User: Which surface of the energy transducer TonB from Acinetobacter does this minibinder cover?

Target: MRTRFYTIILAFLSPLGHATSNIPDVPVSVVYNPIITITPDRYNESFPERLPVRLLINELGRVERVIYPENTPQKYKELVDSNMKQAKFTPYLKQGVAVKSVVPFTVRFTIQTEYDYNGDLGE

Starting binder: SKSDAEILKIYATLFGQEEPVDGLIAKIREYFPGITEEEAEAIVEAMLDNDREEFLRLVREAQQ

Modelled complex:
Amino acid sequence: MRTRFYTIILAFLSPLGHATSNIPDVPVSVVYNPIITITPDRYNESFPERLPVRLLINELGRVERVIYPENTPQKYKELVDSNMKQAKFTPYLKQGVAVKSVVPFTVRFTIQTEYDYNGDLGE
Amino acid sequence: SKSDAEILKIYATLFGQEEPVDGLIAKIREYFPGITEEEAEAIVEAMLDNDREEFLRLVREAQQ
């Protein structure tokens, strides 16, 4: 009978308040920005190509929450939320430590028209 | 204590910048001296919800 286990894993982190004092903060950078495609409704005229938002980005560089401007239609929030969960960023590094951060971000939409004809008034 | 207009200007300023969440909490406490860490955390949560009315309400309560 021999059973052994162990798992040994240790994270040693040096406690270090001093060594980190000269490490500059590193802002978030985009690693992967998904393309968000919309098809305009015929009843609902213009659709913005861009939506300025804020992103709450977690310590792993993933979008935890999208923060919308006032009066953003709910269907666009749902579309953006589902796509931005796939986005990837480098996390904010505060003195070398990954932390949650809030960043300005412009969501860009690719507008897909299903009709390809010469109606100048059909835009 | 600060007026509503000043409070909302601070909201717009903080909302426009890239900040670690802990940094937002610290800046809220700098802008509104005397509030507690728990009050500042609640105020930042209102910002993360983009809820200007709740932000203003919480700041005014904390300034009492």

Expert: It covers strands carrying the target's Arg54, Leu56, Arg65, Ile67 and Ser101 to Pro104, plus loops bearing Pro27, Glu70, Tyr92 and Lys100. All structures and outcomes here are computed, with predicted scores standing in for measured affinities. Each design is compared with the working design, the best so far.

User: The binder's Leu24, in helix 2, only grazes target Val102. What does Leu24Tyr do?

Expert: It gives a poorer predicted binder. The tyrosine hydrogen-bonds to target Arg54 and packs against Val102, but binder Glu18 and Val21 each lose a contact. The larger ring may displace that stretch.

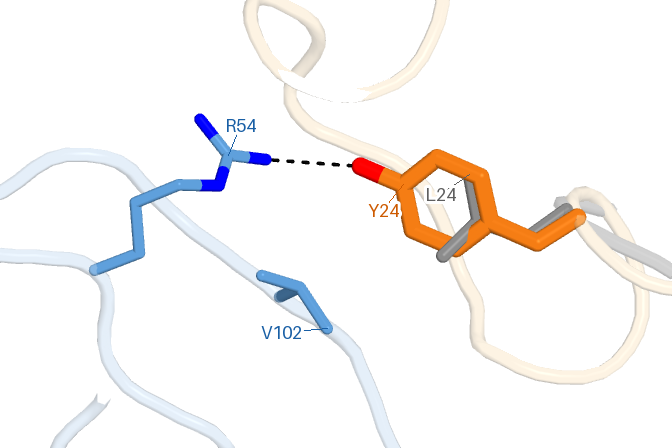
Leu24Tyr beside Arg54 and Val102, with the old side chain gray, the new one orange and target residues blue. In every panel, a dashed line is a polar contact in that particular model; the discussion ignores those that don't recur across predictions.

User: What about Asp49Trp/Asn50Leu? Asp49 forms a salt bridge with target Arg65, while Asn50 touches Ile67 and hydrogen-bonds to the Tyr68 backbone.

Expert: The predicted effect is strongly negative, and no reliable pose emerges. Two polar contacts give way to hydrophobic groups, though either substitution could be responsible.

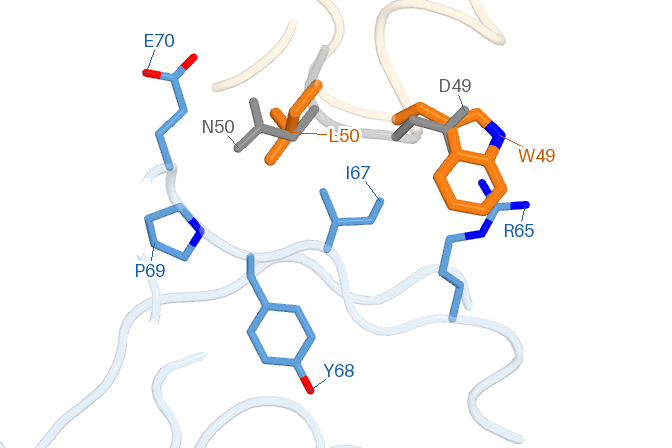
Asp49Trp/Asn50Leu near target Arg65, Ile67 and Tyr68.

User: And Glu18Leu/Pro20Gly, in the binder's first loop? Both residues rest against target Tyr92, and Glu18 also touches Pro27 and Val103 and bonds to the Val28 backbone.

Expert: This design is far inferior by the score, its placement uncertain. Leucine's side chain cannot hydrogen-bond, and glycine probably loosens the loop.

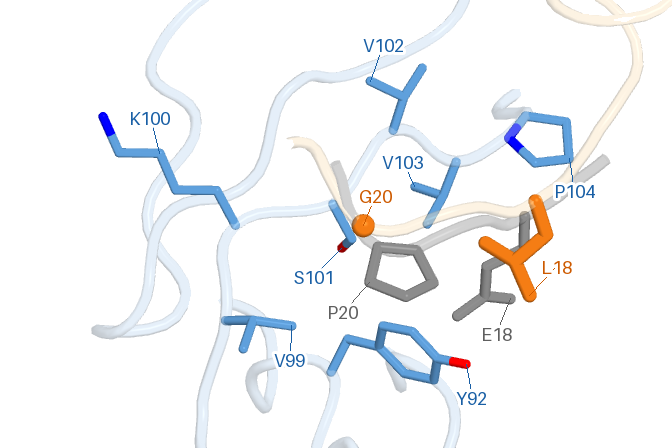
Glu18Leu/Pro20Gly near target Tyr92 and Val103.

User: Phe15, in helix 1, lies against target Arg54 and Ile67, its backbone bonding to Arg54. How does Phe15Arg/Leu24Ala fare?

Expert: It is a much poorer predicted binder, with no dependable pose. The new arginine may repel Arg54, or trimming Leu24 may weaken the binder's own packing.

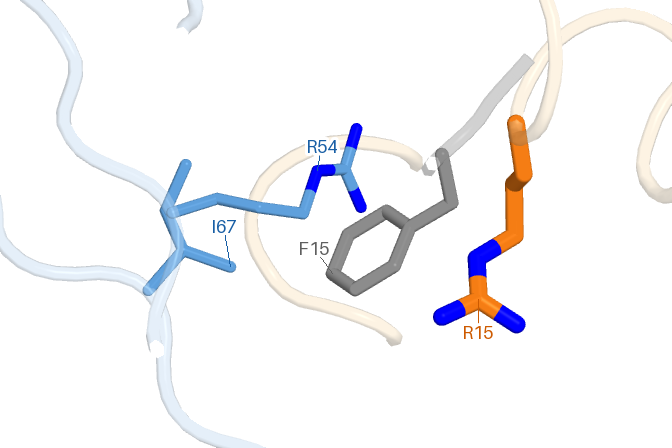
Phe15Arg beside target Arg54 and Ile67.

User: Does Phe15Val/Leu24Ala, at the same two sites, behave differently?

Expert: Again the predicted effect is strongly negative and the complex unresolved. Valine is uncharged, so repulsion cannot explain both designs. The shared Leu24Ala is a suspect, but never appears alone.

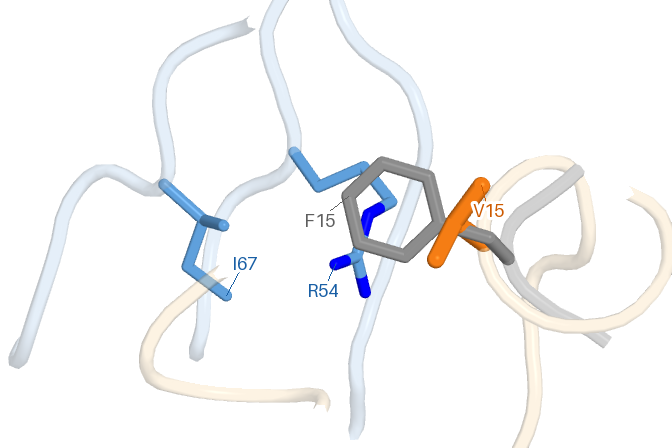
Phe15Val beside target Arg54 and Ile67.

User: What of Phe15Tyr/Leu48Gln? Leu48, in helix 3, shares target Ile67 with Phe15 and makes a backbone hydrogen bond to Arg65.

Expert: By the score it is greatly inferior, and its position is undetermined. Tyrosine keeps the ring, so polar glutamine on a hydrophobic patch seems the likelier cause, though it is not isolated.

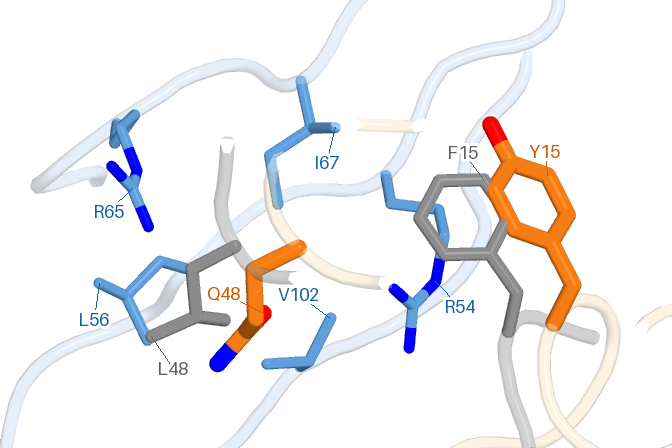
Phe15Tyr/Leu48Gln near target Arg54, Leu56 and Ile67.

User: Suppose that Ile67 contact changes alone, with Leu48Pro?

Expert: The result is a far poorer predicted binder that finds no convincing pose. Proline probably distorts the helix while removing leucine's packing.

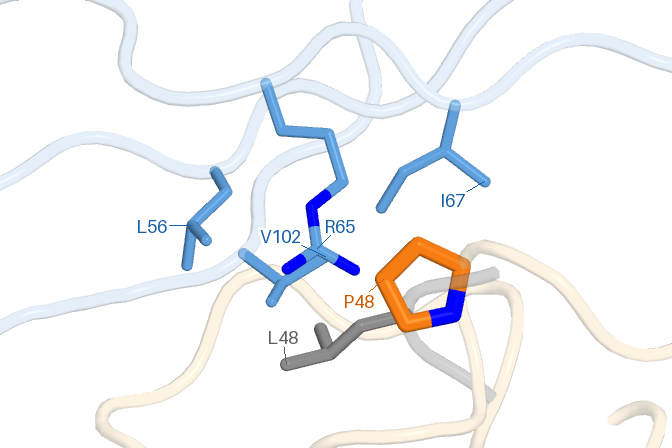
Leu48Pro laid onto the earlier design's pose, near target Leu56, Arg65 and Ile67.

User: Leu48Asn/Arg52Glu replaces that leucine and also Arg52, which pairs with target Glu70 from helix 4. What happens?

Expert: The predicted effect is heavily negative, and docking becomes unreliable. Asparagine may be too short and polar for the patch, and glutamate may repel Glu70.

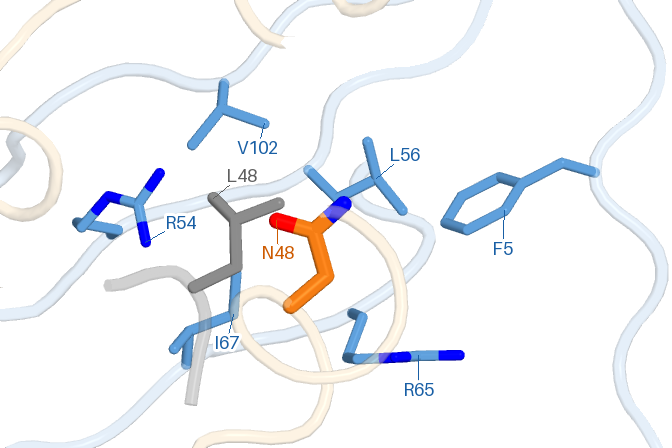
Leu48Asn near target Leu56, Ile67 and Val102.

User: Glu45, in helix 3, has a salt bridge to target Arg65. How about Glu45Trp?

Expert: That design is far inferior by the score. Tryptophan settles against target Leu56, but this apparently cannot compensate for the lost charge pair.

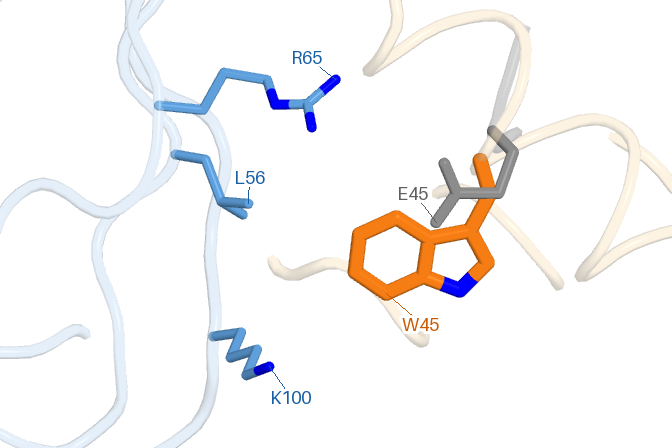
Glu45Trp near target Leu56, Arg65 and Lys100.

User: What does Phe15Ile alone do, where the ring meets target Arg54 and Ile67?

Expert: It makes a poorer predicted binder. Isoleucine keeps the Arg54 contacts, and binder Pro20 gains one with target Val99. Losing Ile67 with no new hydrogen bond in return may explain the drop.

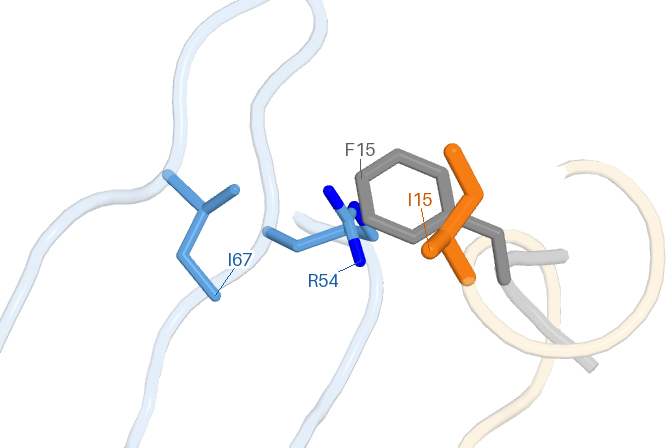
Phe15Ile beside target Arg54 and Ile67.

User: Val21, in helix 2, touches target Lys100 and Ser101 and bonds backbone to backbone with Lys100. Does Val21Ala matter?

Expert: Its predicted effect is sharply negative, leaving no trustworthy pose. Alanine could make the same backbone bond, so valine's bulk probably holds this segment in place.

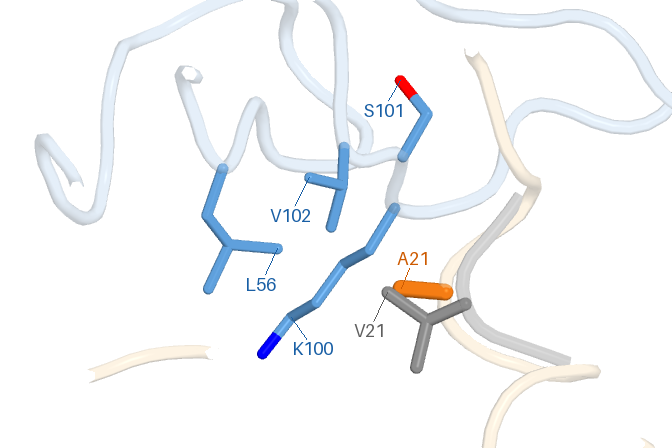
Val21Ala near target Lys100, Ser101 and Val102.

User: And Tyr11His/Phe15Gln? Tyr11 has no steady target contact, while Phe15 has Arg54 and Ile67.

Expert: This is a better predicted binder and becomes the working design. Gln15 gives up Ile67 but packs against Arg54 and hydrogen-bonds to it, as suits an amide facing arginine. Binder Leu48 gains target Val102, while the Arg52 salt bridge disappears. The new bond may help, although His11, still without steady contact, could contribute.

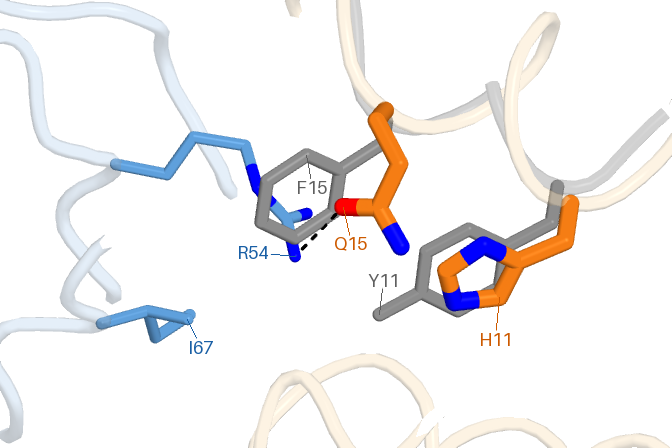
Tyr11His/Phe15Gln with target Arg54 and Ile67.

User: What about Asp49Arg, replacing a salt-bridge partner of target Arg65?

Expert: It is superior by the score and carries forward. Arg49 merely brushes Arg65 and Ile67, but binder Leu48 regains its backbone bond to Arg65, and Arg52 its bridge to Glu70. The benefit may be indirect, since charge alone suggests the opposite result.

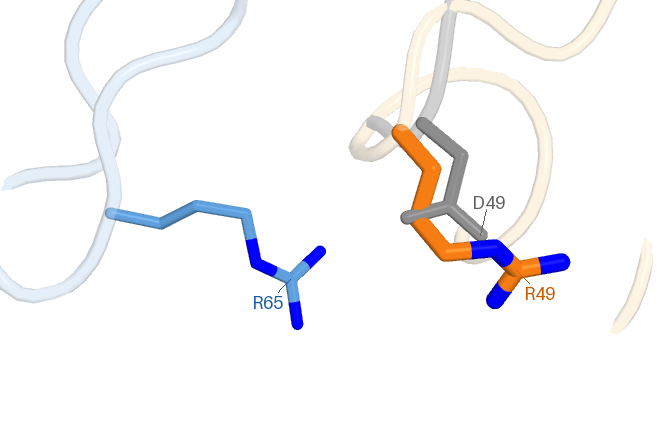
Asp49Arg beside target Arg65.

User: Glu19 pairs its backbone with target Val102, and Pro20 touches Tyr92. How does Glu19Pro/Pro20Asp do?

Expert: It is a far poorer predicted binder, with no clear placement. Proline lacks the amide hydrogen used in strand pairing, and aspartate removes a ring contact; either might explain it.

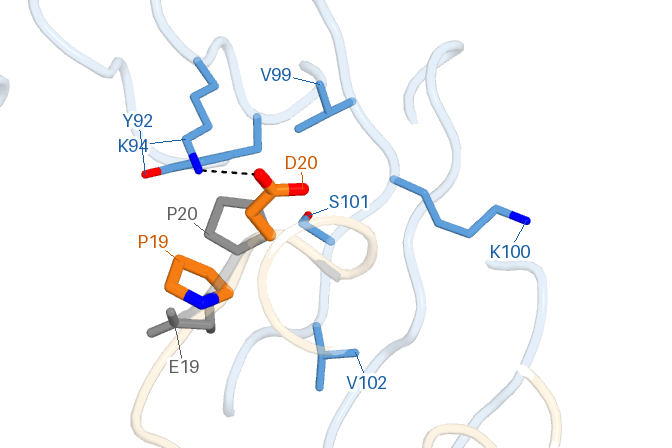
Glu19Pro/Pro20Asp near target Tyr92 and Val102.

User: Leu48 now contacts target Leu56, Ile67 and Val102, and Asn50 still bonds to the Tyr68 backbone. What does Leu48Arg/Asn50Leu give?

Expert: A strongly negative predicted effect, with the binding mode in doubt. Arginine brings charge to a hydrophobic patch and leucine forfeits a hydrogen bond, so both are plausible causes.

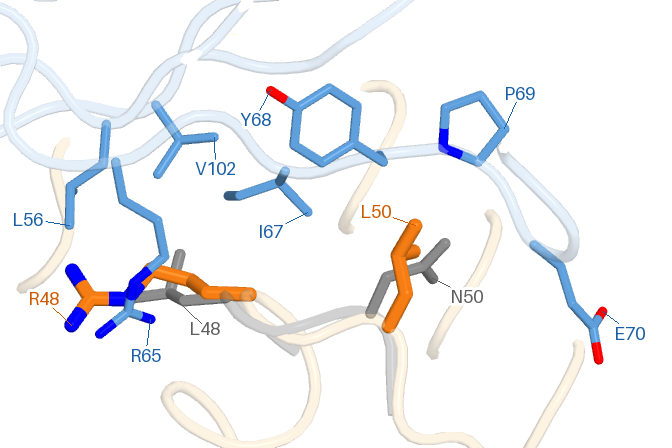
Leu48Arg/Asn50Leu laid onto the earlier design's pose, near target Leu56, Ile67 and Tyr68.

User: The binder's Gln17, in the first loop, bonds through its backbone to target Arg54. And Gln17Lys?

Expert: The score is essentially unchanged, so the working design stays. Lysine only skims target Val102 and Pro104, and binder Gln15 loses its backbone bond to Arg54. The side chain here seems to matter little.

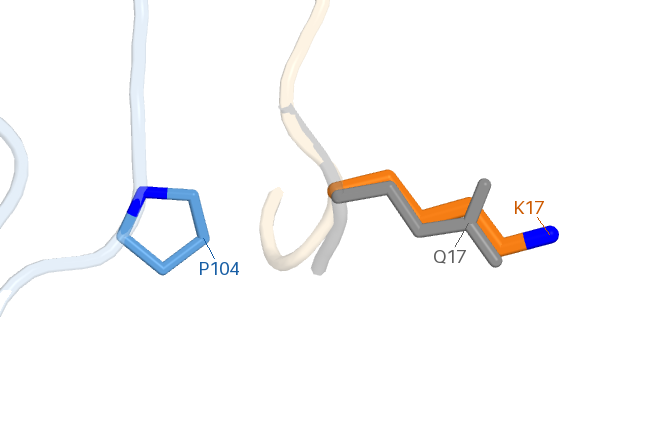
Gln17Lys near target Pro104.

User: Neither Gly23 nor Glu30, in helix 2, steadily touches the target. What comes of Gly23Glu/Glu30Arg?

Expert: The predicted effect is positive, and both substitutions join the working design. Glu23 lightly touches target Lys94, Arg30 makes no steady contact, and binder Pro20 gains target Val99. Replacing glycine may steady the helix, and the opposite charge of Lys94 may help, but neither substitution is isolated.

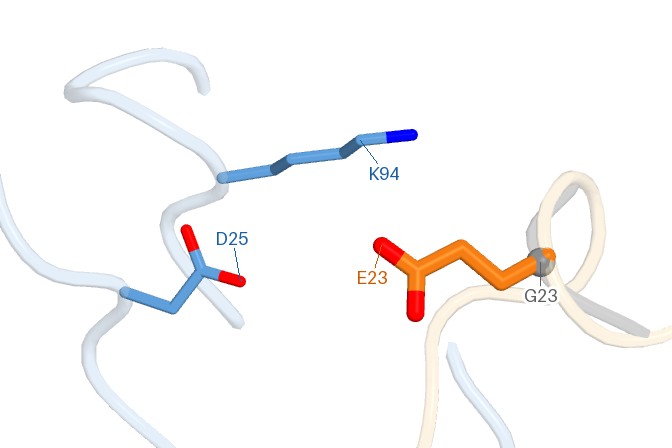
Gly23Glu near target Asp25 and Lys94.

User: With Pro20 against target Tyr92 and Val99, how does Pro20Glu fare?

Expert: It is far inferior by the score and lacks a credible pose. Proline's rigid, nonpolar ring probably both shapes the loop and fits those neighbors.

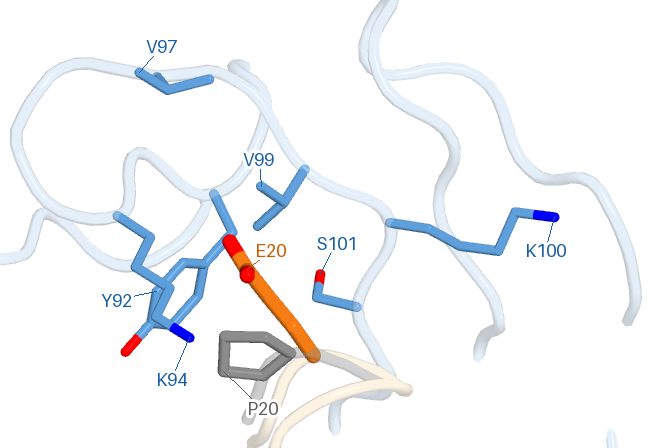
Pro20Glu laid onto the earlier design's pose, near target Tyr92 and Val99.

User: Which design is best overall?

Expert: The one carrying Tyr11His/Phe15Gln/Gly23Glu/Glu30Arg/Asp49Arg, a far better predicted binder than the start, with a confidently modelled interface.

Final binder: SKSDAEILKIHATLQGQEEPVDELIAKIRRYFPGITEEEAEAIVEAMLRNDREEFLRLVREAQQ

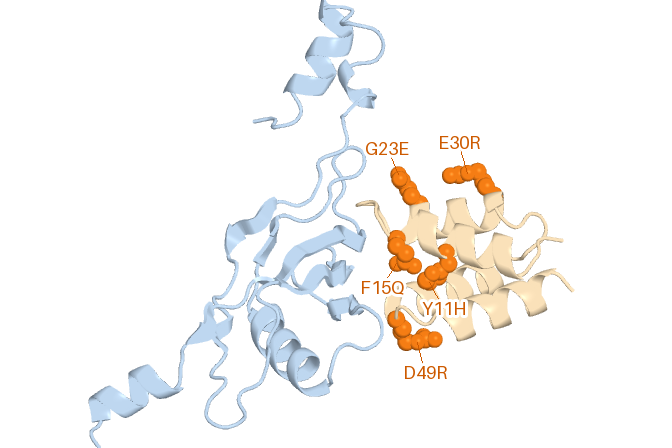
The final complex, with the target pale blue, the binder pale orange and side chains that differ from the start as orange spheres.

User: So what does this target want from a binder?

Expert: The predictions favor keeping binder residues 18 to 21, whose backbone pairs with target Lys100 and Val102, with Pro20 against Tyr92 and Val99, and Val21 against Lys100 and Ser101. They also favor hydrophobic Leu48 on the target's Leu56, Ile67 and Val102, and acidic Glu45 facing Arg65.

Support for other binder positions comes only from combined substitutions: Glu18 and Asn50 bonding to the target's backbone, Gln15 bonding to Arg54, and basic Arg52 facing Glu70. At position 49, arginine is favored over aspartate despite the lost salt bridge.

The predictions argue against proline at 48, replacing Pro20, shrinking Val21, tryptophan at 45, tyrosine at 24, isoleucine at 15 and, less directly, polar residues at 48 or proline at 19.